# Side-chain changes in a nanobody against a Bifidobacterium PIN domain-containing protein

The target was a PIN domain-containing protein from Bifidobacterium.

Target sequence: MVKLLFDTNILLDLCNANRAPFHQDSLDLLGRCVRRGDVEMMVCVASLNDVYYVLRRHYGSERQARQYVGKLMELFDVRPLLPRHARRSLASDEPDFEDGLIRAVAEDAGVDVIVSRDGAAFAGSSIPRKTARECLEAML

Starting nanobody sequence: EVQLVESGGGLVQPGRSLTLSCAASGFTSDILASGWYRQAPGKQRELVAAIVKGFPSYADSVKGRFTISRDNAKNSIYLQMNSLRPEDTALYYCAAIDSKPRREYWGQGTQVTVSS

Computed backbone of the complex, before any changes:
Amino acid sequence: MVKLLFDTNILLDLCNANRAPFHQDSLDLLGRCVRRGDVEMMVCVASLNDVYYVLRRHYGSERQARQYVGKLMELFDVRPLLPRHARRSLASDEPDFEDGLIRAVAEDAGVDVIVSRDGAAFAGSSIPRKTARECLEAML
Amino acid sequence: EVQLVESGGGLVQPGRSLTLSCAASGFTSDILASGWYRQAPGKQRELVAAIVKGFPSYADSVKGRFTISRDNAKNSIYLQMNSLRPEDTALYYCAAIDSKPRREYWGQGTQVTVSS
């Protein structure tokens, strides 16, 4: 069982066709993971709030934003965000505090790869960071 | 019992269009994913298009030409194939993944031949 944690921007890529070519990469990865059946796909609960906010503004529709969040919750194992994750993020040097939260959640969940387009965000992490395309290539 | 039955294949000229249909029946839980695969003689079966909970994806070779859709009311999955090329010649299979338990189902295939 391979454990992947998708960062907020990969989820946004998935939900918005205007984010080409990354939209297609994220869809391809999602499809591959589902077809294999030996991949556990995870997200941090905080990422769902960020996706909701962005999609609500993008689509102008409360109903559509909630529908996308609902779809993500059906597909992904939603991991909790706890005070210890915030303490670990404060104690580290990720460029963005949220990236430290995502890394801390990934550590607790025993994640094998963080799926993200932001190489700098996780450069200091012991968990490898790969783009959606890189994950697809490794699964070939 | 679960059945997937493809239809709509045939012989067409390059540049023309075809719509494949897949009638799905017998599923006892929600379909997690569905899609179309193709296999040309002497080649490996390859993914053409898939829908995972409303998120469609496409092989690079068909992007912009093919469109996958699903009609939940008719329990059917469609592949609209535009601007067909001789390279699209293959046996096209419908596939679906059931969610609980996770099981993969396949149709028997429908032949598409693109030739002058």

All structures and binding effects were computed rather than measured, and would need confirming by experiment.

## The CDR2 and CDR1 loops

The first mutant changed binder Val52 to Tyr (numbered sequentially along each chain) and was predicted to bind far more strongly than the starting design. In CDR2, the valine had rested against target Leu30 and Leu75. The tyrosine left Leu75, lay across target Leu30, Gly31 and Val34, and hydrogen-bonded to target Arg35. The glycine probably left room for a ring against this helix, with the hydroxyl in reach of the arginine. The change was kept.

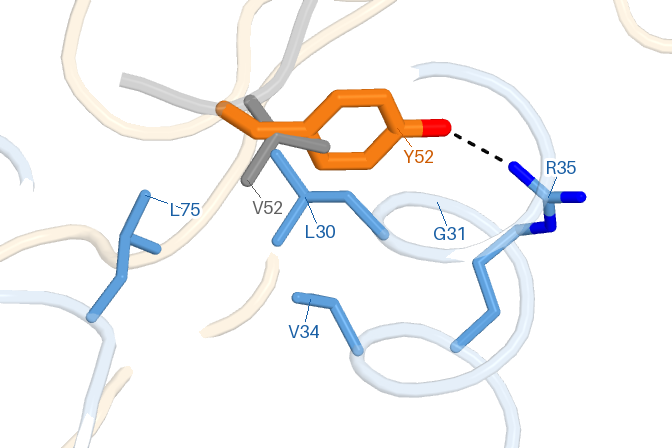
Val52 to Tyr beside target Leu30, Gly31, Val34, Arg35 and Leu75, with the old side chain gray, the new one orange and target residues blue. Here and below, any dashes link polar atoms that lie close in one sampled model; some don't hold up in repeat predictions, and the text doesn't count them.

For Leu32 to Trp in CDR1, predicted affinity decreased sharply from the best design so far. The leucine had touched target Val34, and the larger tryptophan also reached Met41 and Leu75. However, binder Phe55 left target Leu30, and binder Arg102 lost its hydrogen bond to the target Val34 backbone. In this setting, fitting the ring may have cost more than it gained. Leu32 stayed.

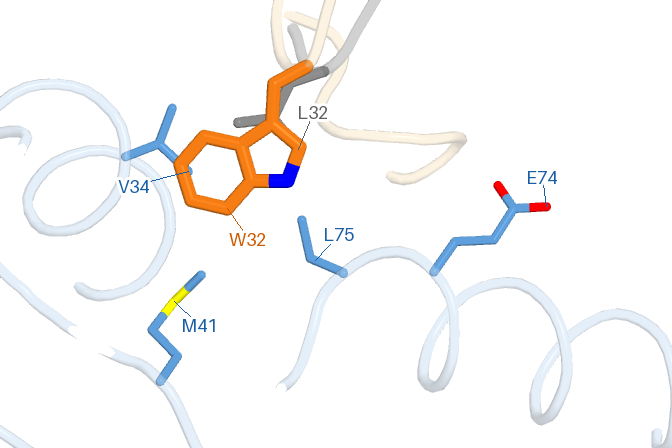
Leu32 to Trp beside target Val34, Met41, Glu74 and Leu75.

For Tyr52 to Leu with Pro56 to Asn, both in CDR2, the prediction was a large drop in binding. Leucine still met target Leu30 and Gly31 but gave up Val34 and the hydrogen bond to Arg35. Binder position 56 only grazed target Leu27, before and after. Losing the tyrosine was the likelier cause, although the changes were not separated. Neither was kept.

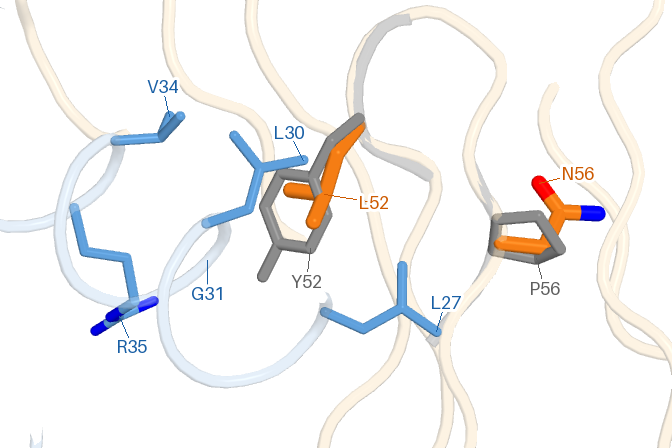
Tyr52 to Leu and Pro56 to Asn beside target Leu27, Leu30, Gly31, Val34 and Arg35.

With Gly54 to Gln in CDR2, binding was expected to be greatly reduced. The glycine had scarcely reached target Lys71, whereas glutamine lay against both Tyr68 and Lys71. Binder Phe55 lost its own contact with that lysine, and binder Arg102 withdrew from target Val34 and Gly37. The new side chain may have crowded its neighbor, or the loop may have needed glycine's flexibility. Gly54 was retained.

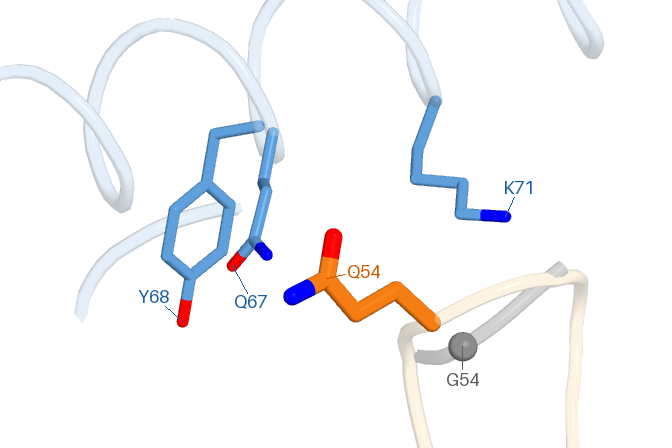
Gly54 to Gln beside target Gln67, Tyr68 and Lys71.

## CDR3 and CDR2 around target Glu74, Val34 and Arg35

The Ser99 to Arg mutant was predicted to bind more strongly than the best design so far. This CDR3 serine had made no lasting contact, but the longer arginine hydrogen-bonded to the backbone of target Glu74. Its positive charge may also have suited the acidic side chain there. Arg99 was carried forward with Tyr52.

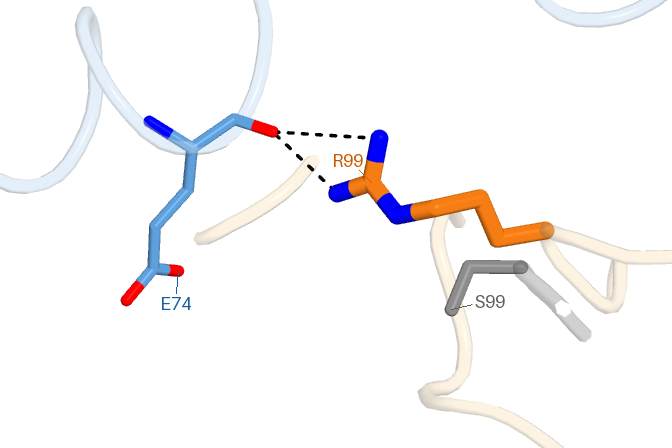
Ser99 to Arg beside target Glu74.

On reverting Tyr52 to Val, computed affinity decreased greatly. Valine returned to target Leu30 and Leu75, giving up Gly31 and both the packing and the hydrogen bond with Arg35. A new salt bridge from binder Glu104 to target Arg35 apparently could not compensate, and Tyr52 stayed.

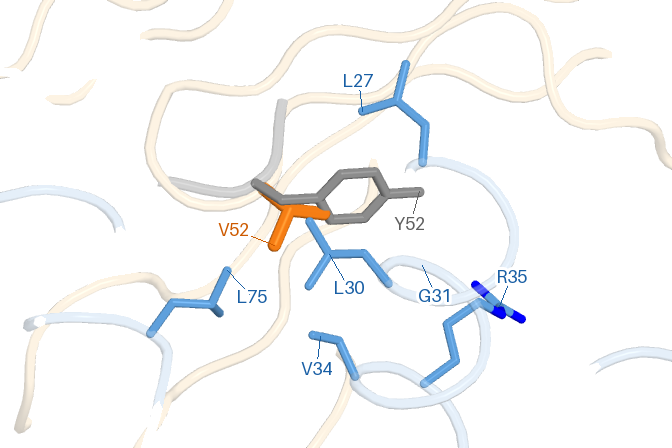
Tyr52 to Val beside target Leu30, Gly31, Val34, Arg35 and Leu75.

For Ile97 to Glu in CDR3, predicted binding was far down. The isoleucine had sat against target Val34 and Arg35. The mutant could not be placed reliably on the target, so its contacts were unknown. A carboxylate may have been costly to bury against the valine, even with an arginine nearby. The change was dropped.

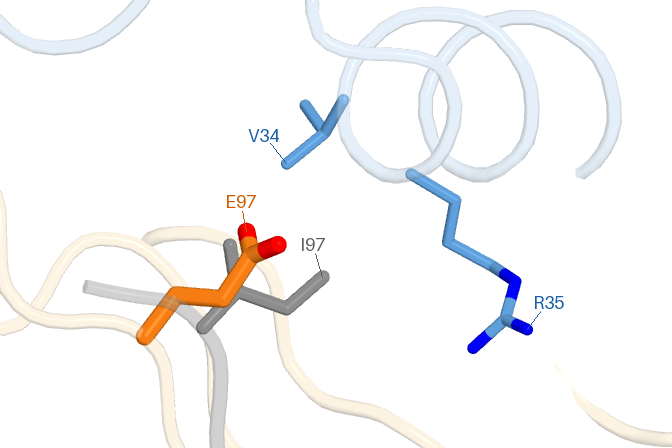
Ile97 to Glu beside target Val34 and Arg35.

With Tyr52 to Arg and Arg99 to His together, binding was expected to be much reduced. No dependable model of the complex emerged. Arginine at binder position 52 would plausibly repel target Arg35, and histidine might fall short of the target Glu74 backbone, but neither effect was isolated. Both changes were discarded.

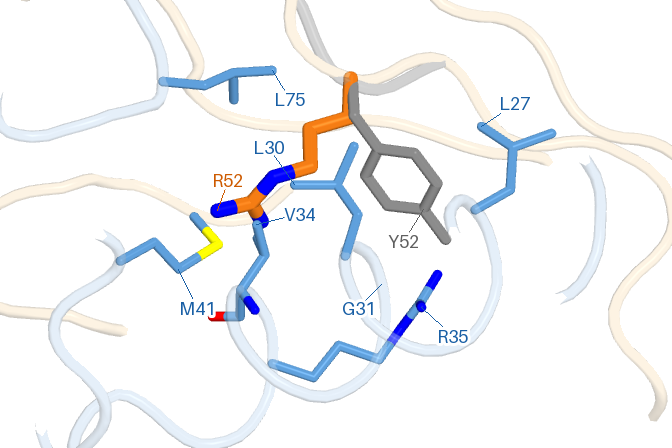
Tyr52 to Arg, with the mutant laid onto the earlier design's pose, beside target Leu30, Gly31, Val34 and Arg35.

The Ile97 to Ala mutant was predicted to bind far less strongly than the best design so far. Where isoleucine had covered target Val34 and Arg35, alanine only brushed Val34. Other contacts also went, including that of binder Ser57 with target Leu27. Taken with the glutamate result, this suggested that the position needed nonpolar bulk. Ile97 was retained.

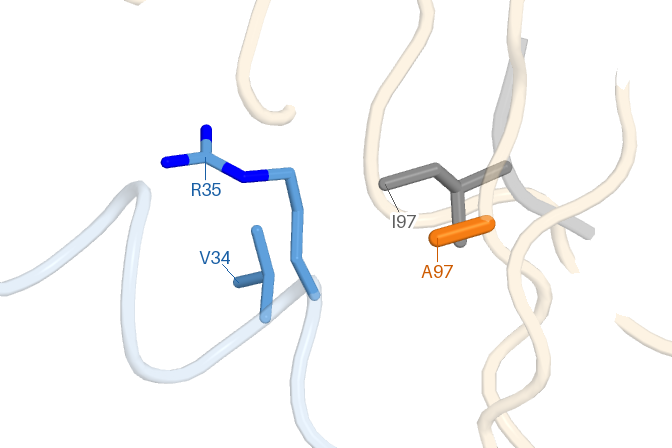
Ile97 to Ala beside target Val34 and Arg35.

For Arg99 to Asp, modelled affinity decreased. The hydrogen bond to the target Glu74 backbone disappeared, the aspartate found no stable partner, and binder Ile97 slipped off target Val34. Aspartate is short and, when charged, cannot donate such a bond, which probably made it a poor substitute. Arg99 stayed.

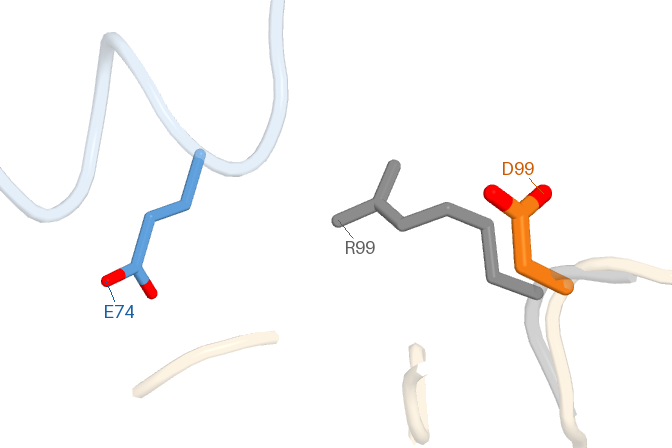
Arg99 to Asp beside target Glu74.

For Lys53 to Ser in CDR2, the prediction was weaker binding. The lysine had lain along target Glu74 and Leu75 and formed a salt bridge with Glu74, whereas serine kept only the Leu75 contact. Binder Tyr52 also lost its hold on target Arg35, although binder Glu104 gained a salt bridge there. Either loss could have contributed, and the change was not kept.

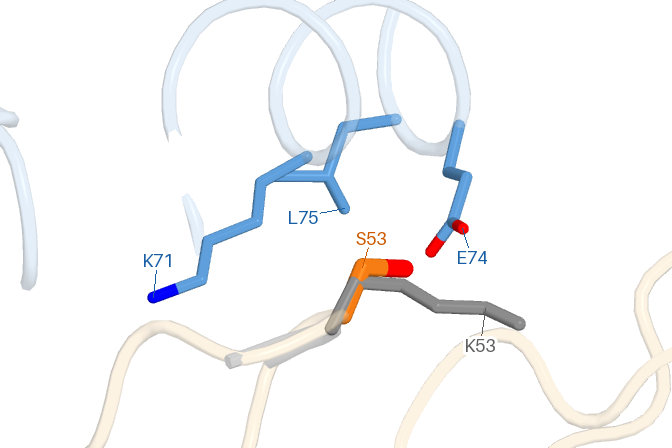
Lys53 to Ser beside target Lys71, Glu74 and Leu75.

## CDR1 and the end of CDR3

With Leu32 to Trp in CDR1 and Glu104 to Gln in CDR3, binding was expected to be enhanced. Tryptophan again extended the contact from target Val34 to Met41 and Leu75, and this time it also hydrogen-bonded to the Leu75 backbone. Binder Glu104 had only skimmed target Arg35, and the glutamine made no persistent contact. Binder Arg102 gained a hydrogen bond to the target Arg35 backbone, while binder Tyr37 lost its bond to that residue and binder Asp30 came close to the like-charged target Glu74.

Tryptophan alone had fared much worse in a design that still carried Ser99. The difference could therefore have come from Gln104, Arg99 or both, and no mutant separated these possibilities. Both new changes were carried forward.

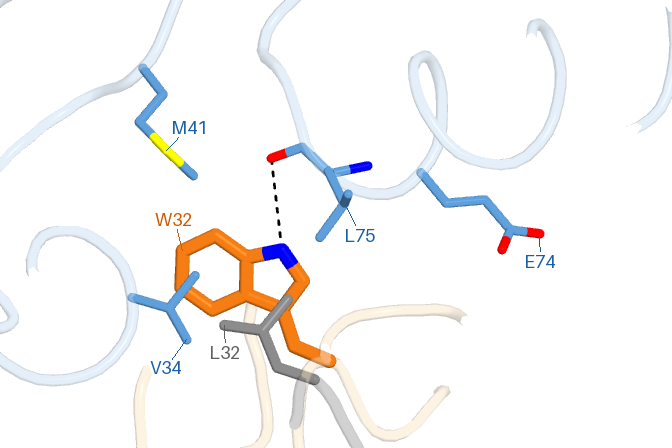
Leu32 to Trp beside target Val34, Met41, Glu74 and Leu75.

## CDR2 along the target helix from Gln24 to Arg35

The Tyr52 to Phe mutant was predicted to bind far less strongly than the best design so far. Phenylalanine preserved the packing on target Leu30, Gly31 and Val34 but could not hydrogen-bond to Arg35. Since only the hydroxyl had been removed, this was the clearest sign that its bond mattered, in agreement with the valine and leucine mutants. Tyr52 was retained.

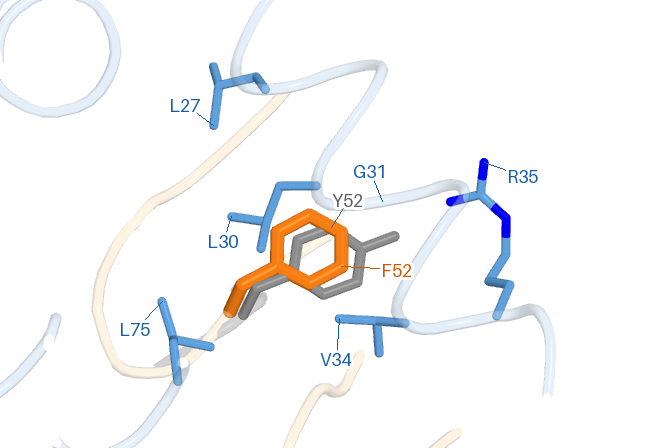
Tyr52 to Phe beside target Leu30, Gly31, Val34 and Arg35.

For Ser57 to Leu in CDR2, computed affinity decreased steeply. Both side chains touched target Leu27, and binder Lys63 even gained a hydrogen bond to target Gln24. The contacts did not explain the loss. Ser57 stayed.

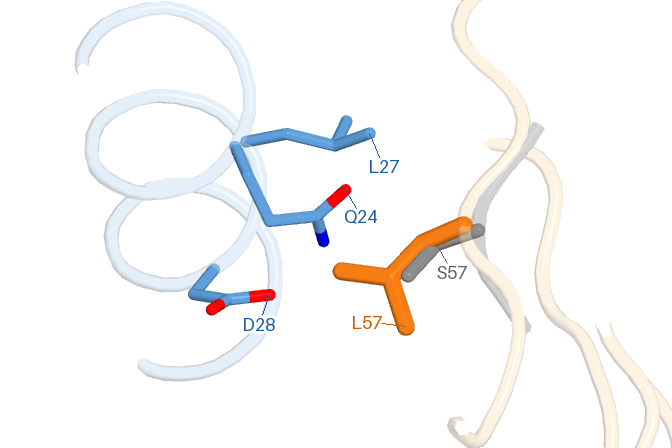
Ser57 to Leu beside target Gln24, Leu27 and Asp28.

## Side chains facing target Glu74

When Arg99 to Asp was tried in the design carrying Trp32 and Gln104, predicted binding was far down. The bond to the target Glu74 backbone was lost again, binder Trp32 left target Met41, and binder Ile97 left target Val34. In the binder, Lys63 gained a salt bridge to target Asp28, but Asp60 also approached that negative charge. These scattered effects suggested that Arg99 helped to position the nanobody, and it was kept.

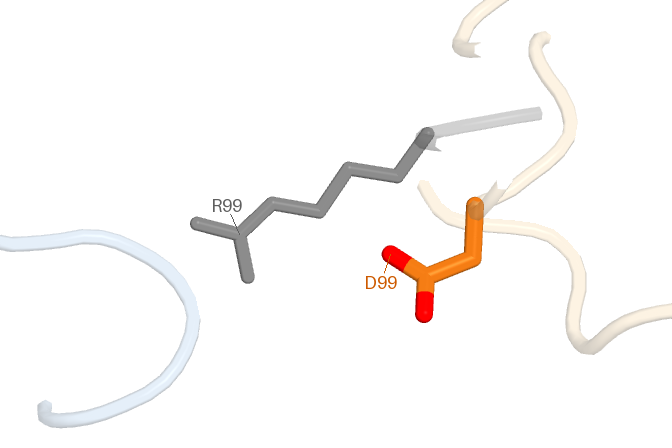
Arg99 to Asp, with the old binder laid onto the new pose and no target residue near enough to be drawn.

With Lys53 to Glu and Arg99 to Asp combined, binding was expected to be greatly reduced. The original residues had engaged target Glu74 through a salt bridge and a backbone hydrogen bond, respectively. The mutant's placement was too uncertain to assign contacts. Repulsion from Glu74 was a plausible cause, although the share of each change was unknown. Neither was adopted.

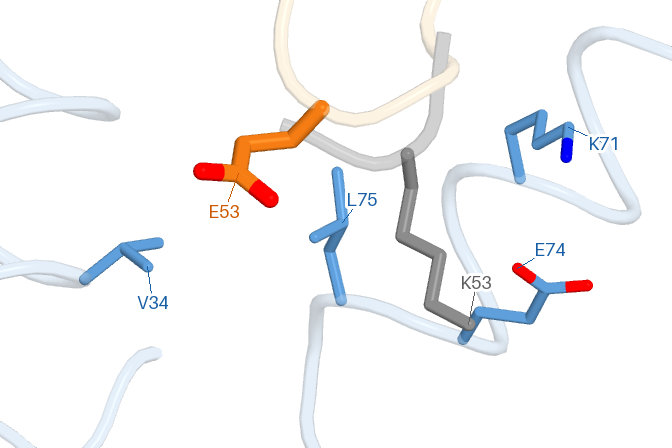
Lys53 to Glu beside target Val34, Lys71, Glu74 and Leu75.

## The whole interface

The best design overall combined Val52 to Tyr, Ser99 to Arg, Leu32 to Trp and Glu104 to Gln. It was predicted to bind far more strongly than the starting nanobody, and its interface was modelled with confidence.

Final nanobody sequence: EVQLVESGGGLVQPGRSLTLSCAASGFTSDIWASGWYRQAPGKQRELVAAIYKGFPSYADSVKGRFTISRDNAKNSIYLQMNSLRPEDTALYYCAAIDRKPRRQYWGQGTQVTVSS

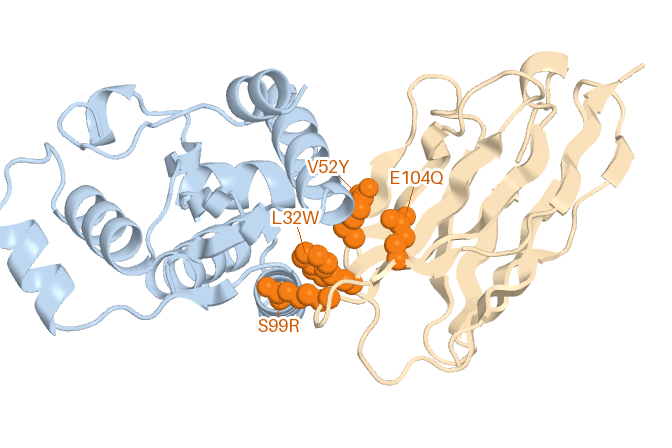
The final complex, with the target pale blue, the binder pale orange and the side chains that differ from the start as orange spheres.

The predictions favored a binder that combined nonpolar packing with well-placed polar bonds. Along the target helix bearing Gly31, Val34 and Arg35, they favored tyrosine at binder position 52, hydroxyl included, and the nonpolar bulk of isoleucine at 97. Near target Glu74, they favored long, positively charged side chains, with lysine at binder position 53 and arginine at 99. Binder Trp32, against target Val34, Met41 and Leu75, was favored only in the company of Arg99 and Gln104.

Binder Phe55 sat among target Leu14, Cys15, Tyr68, Lys71 and Leu75, and binder Arg102 bonded to the backbone of target Val34 and Arg35, but neither was varied, so their importance was untested. The predictions argued against acidic residues at binder positions 97 and 99, and probably 53, against shortening Lys53 or Ile97, and against enlarging Gly54 to Gln or Ser57 to Leu.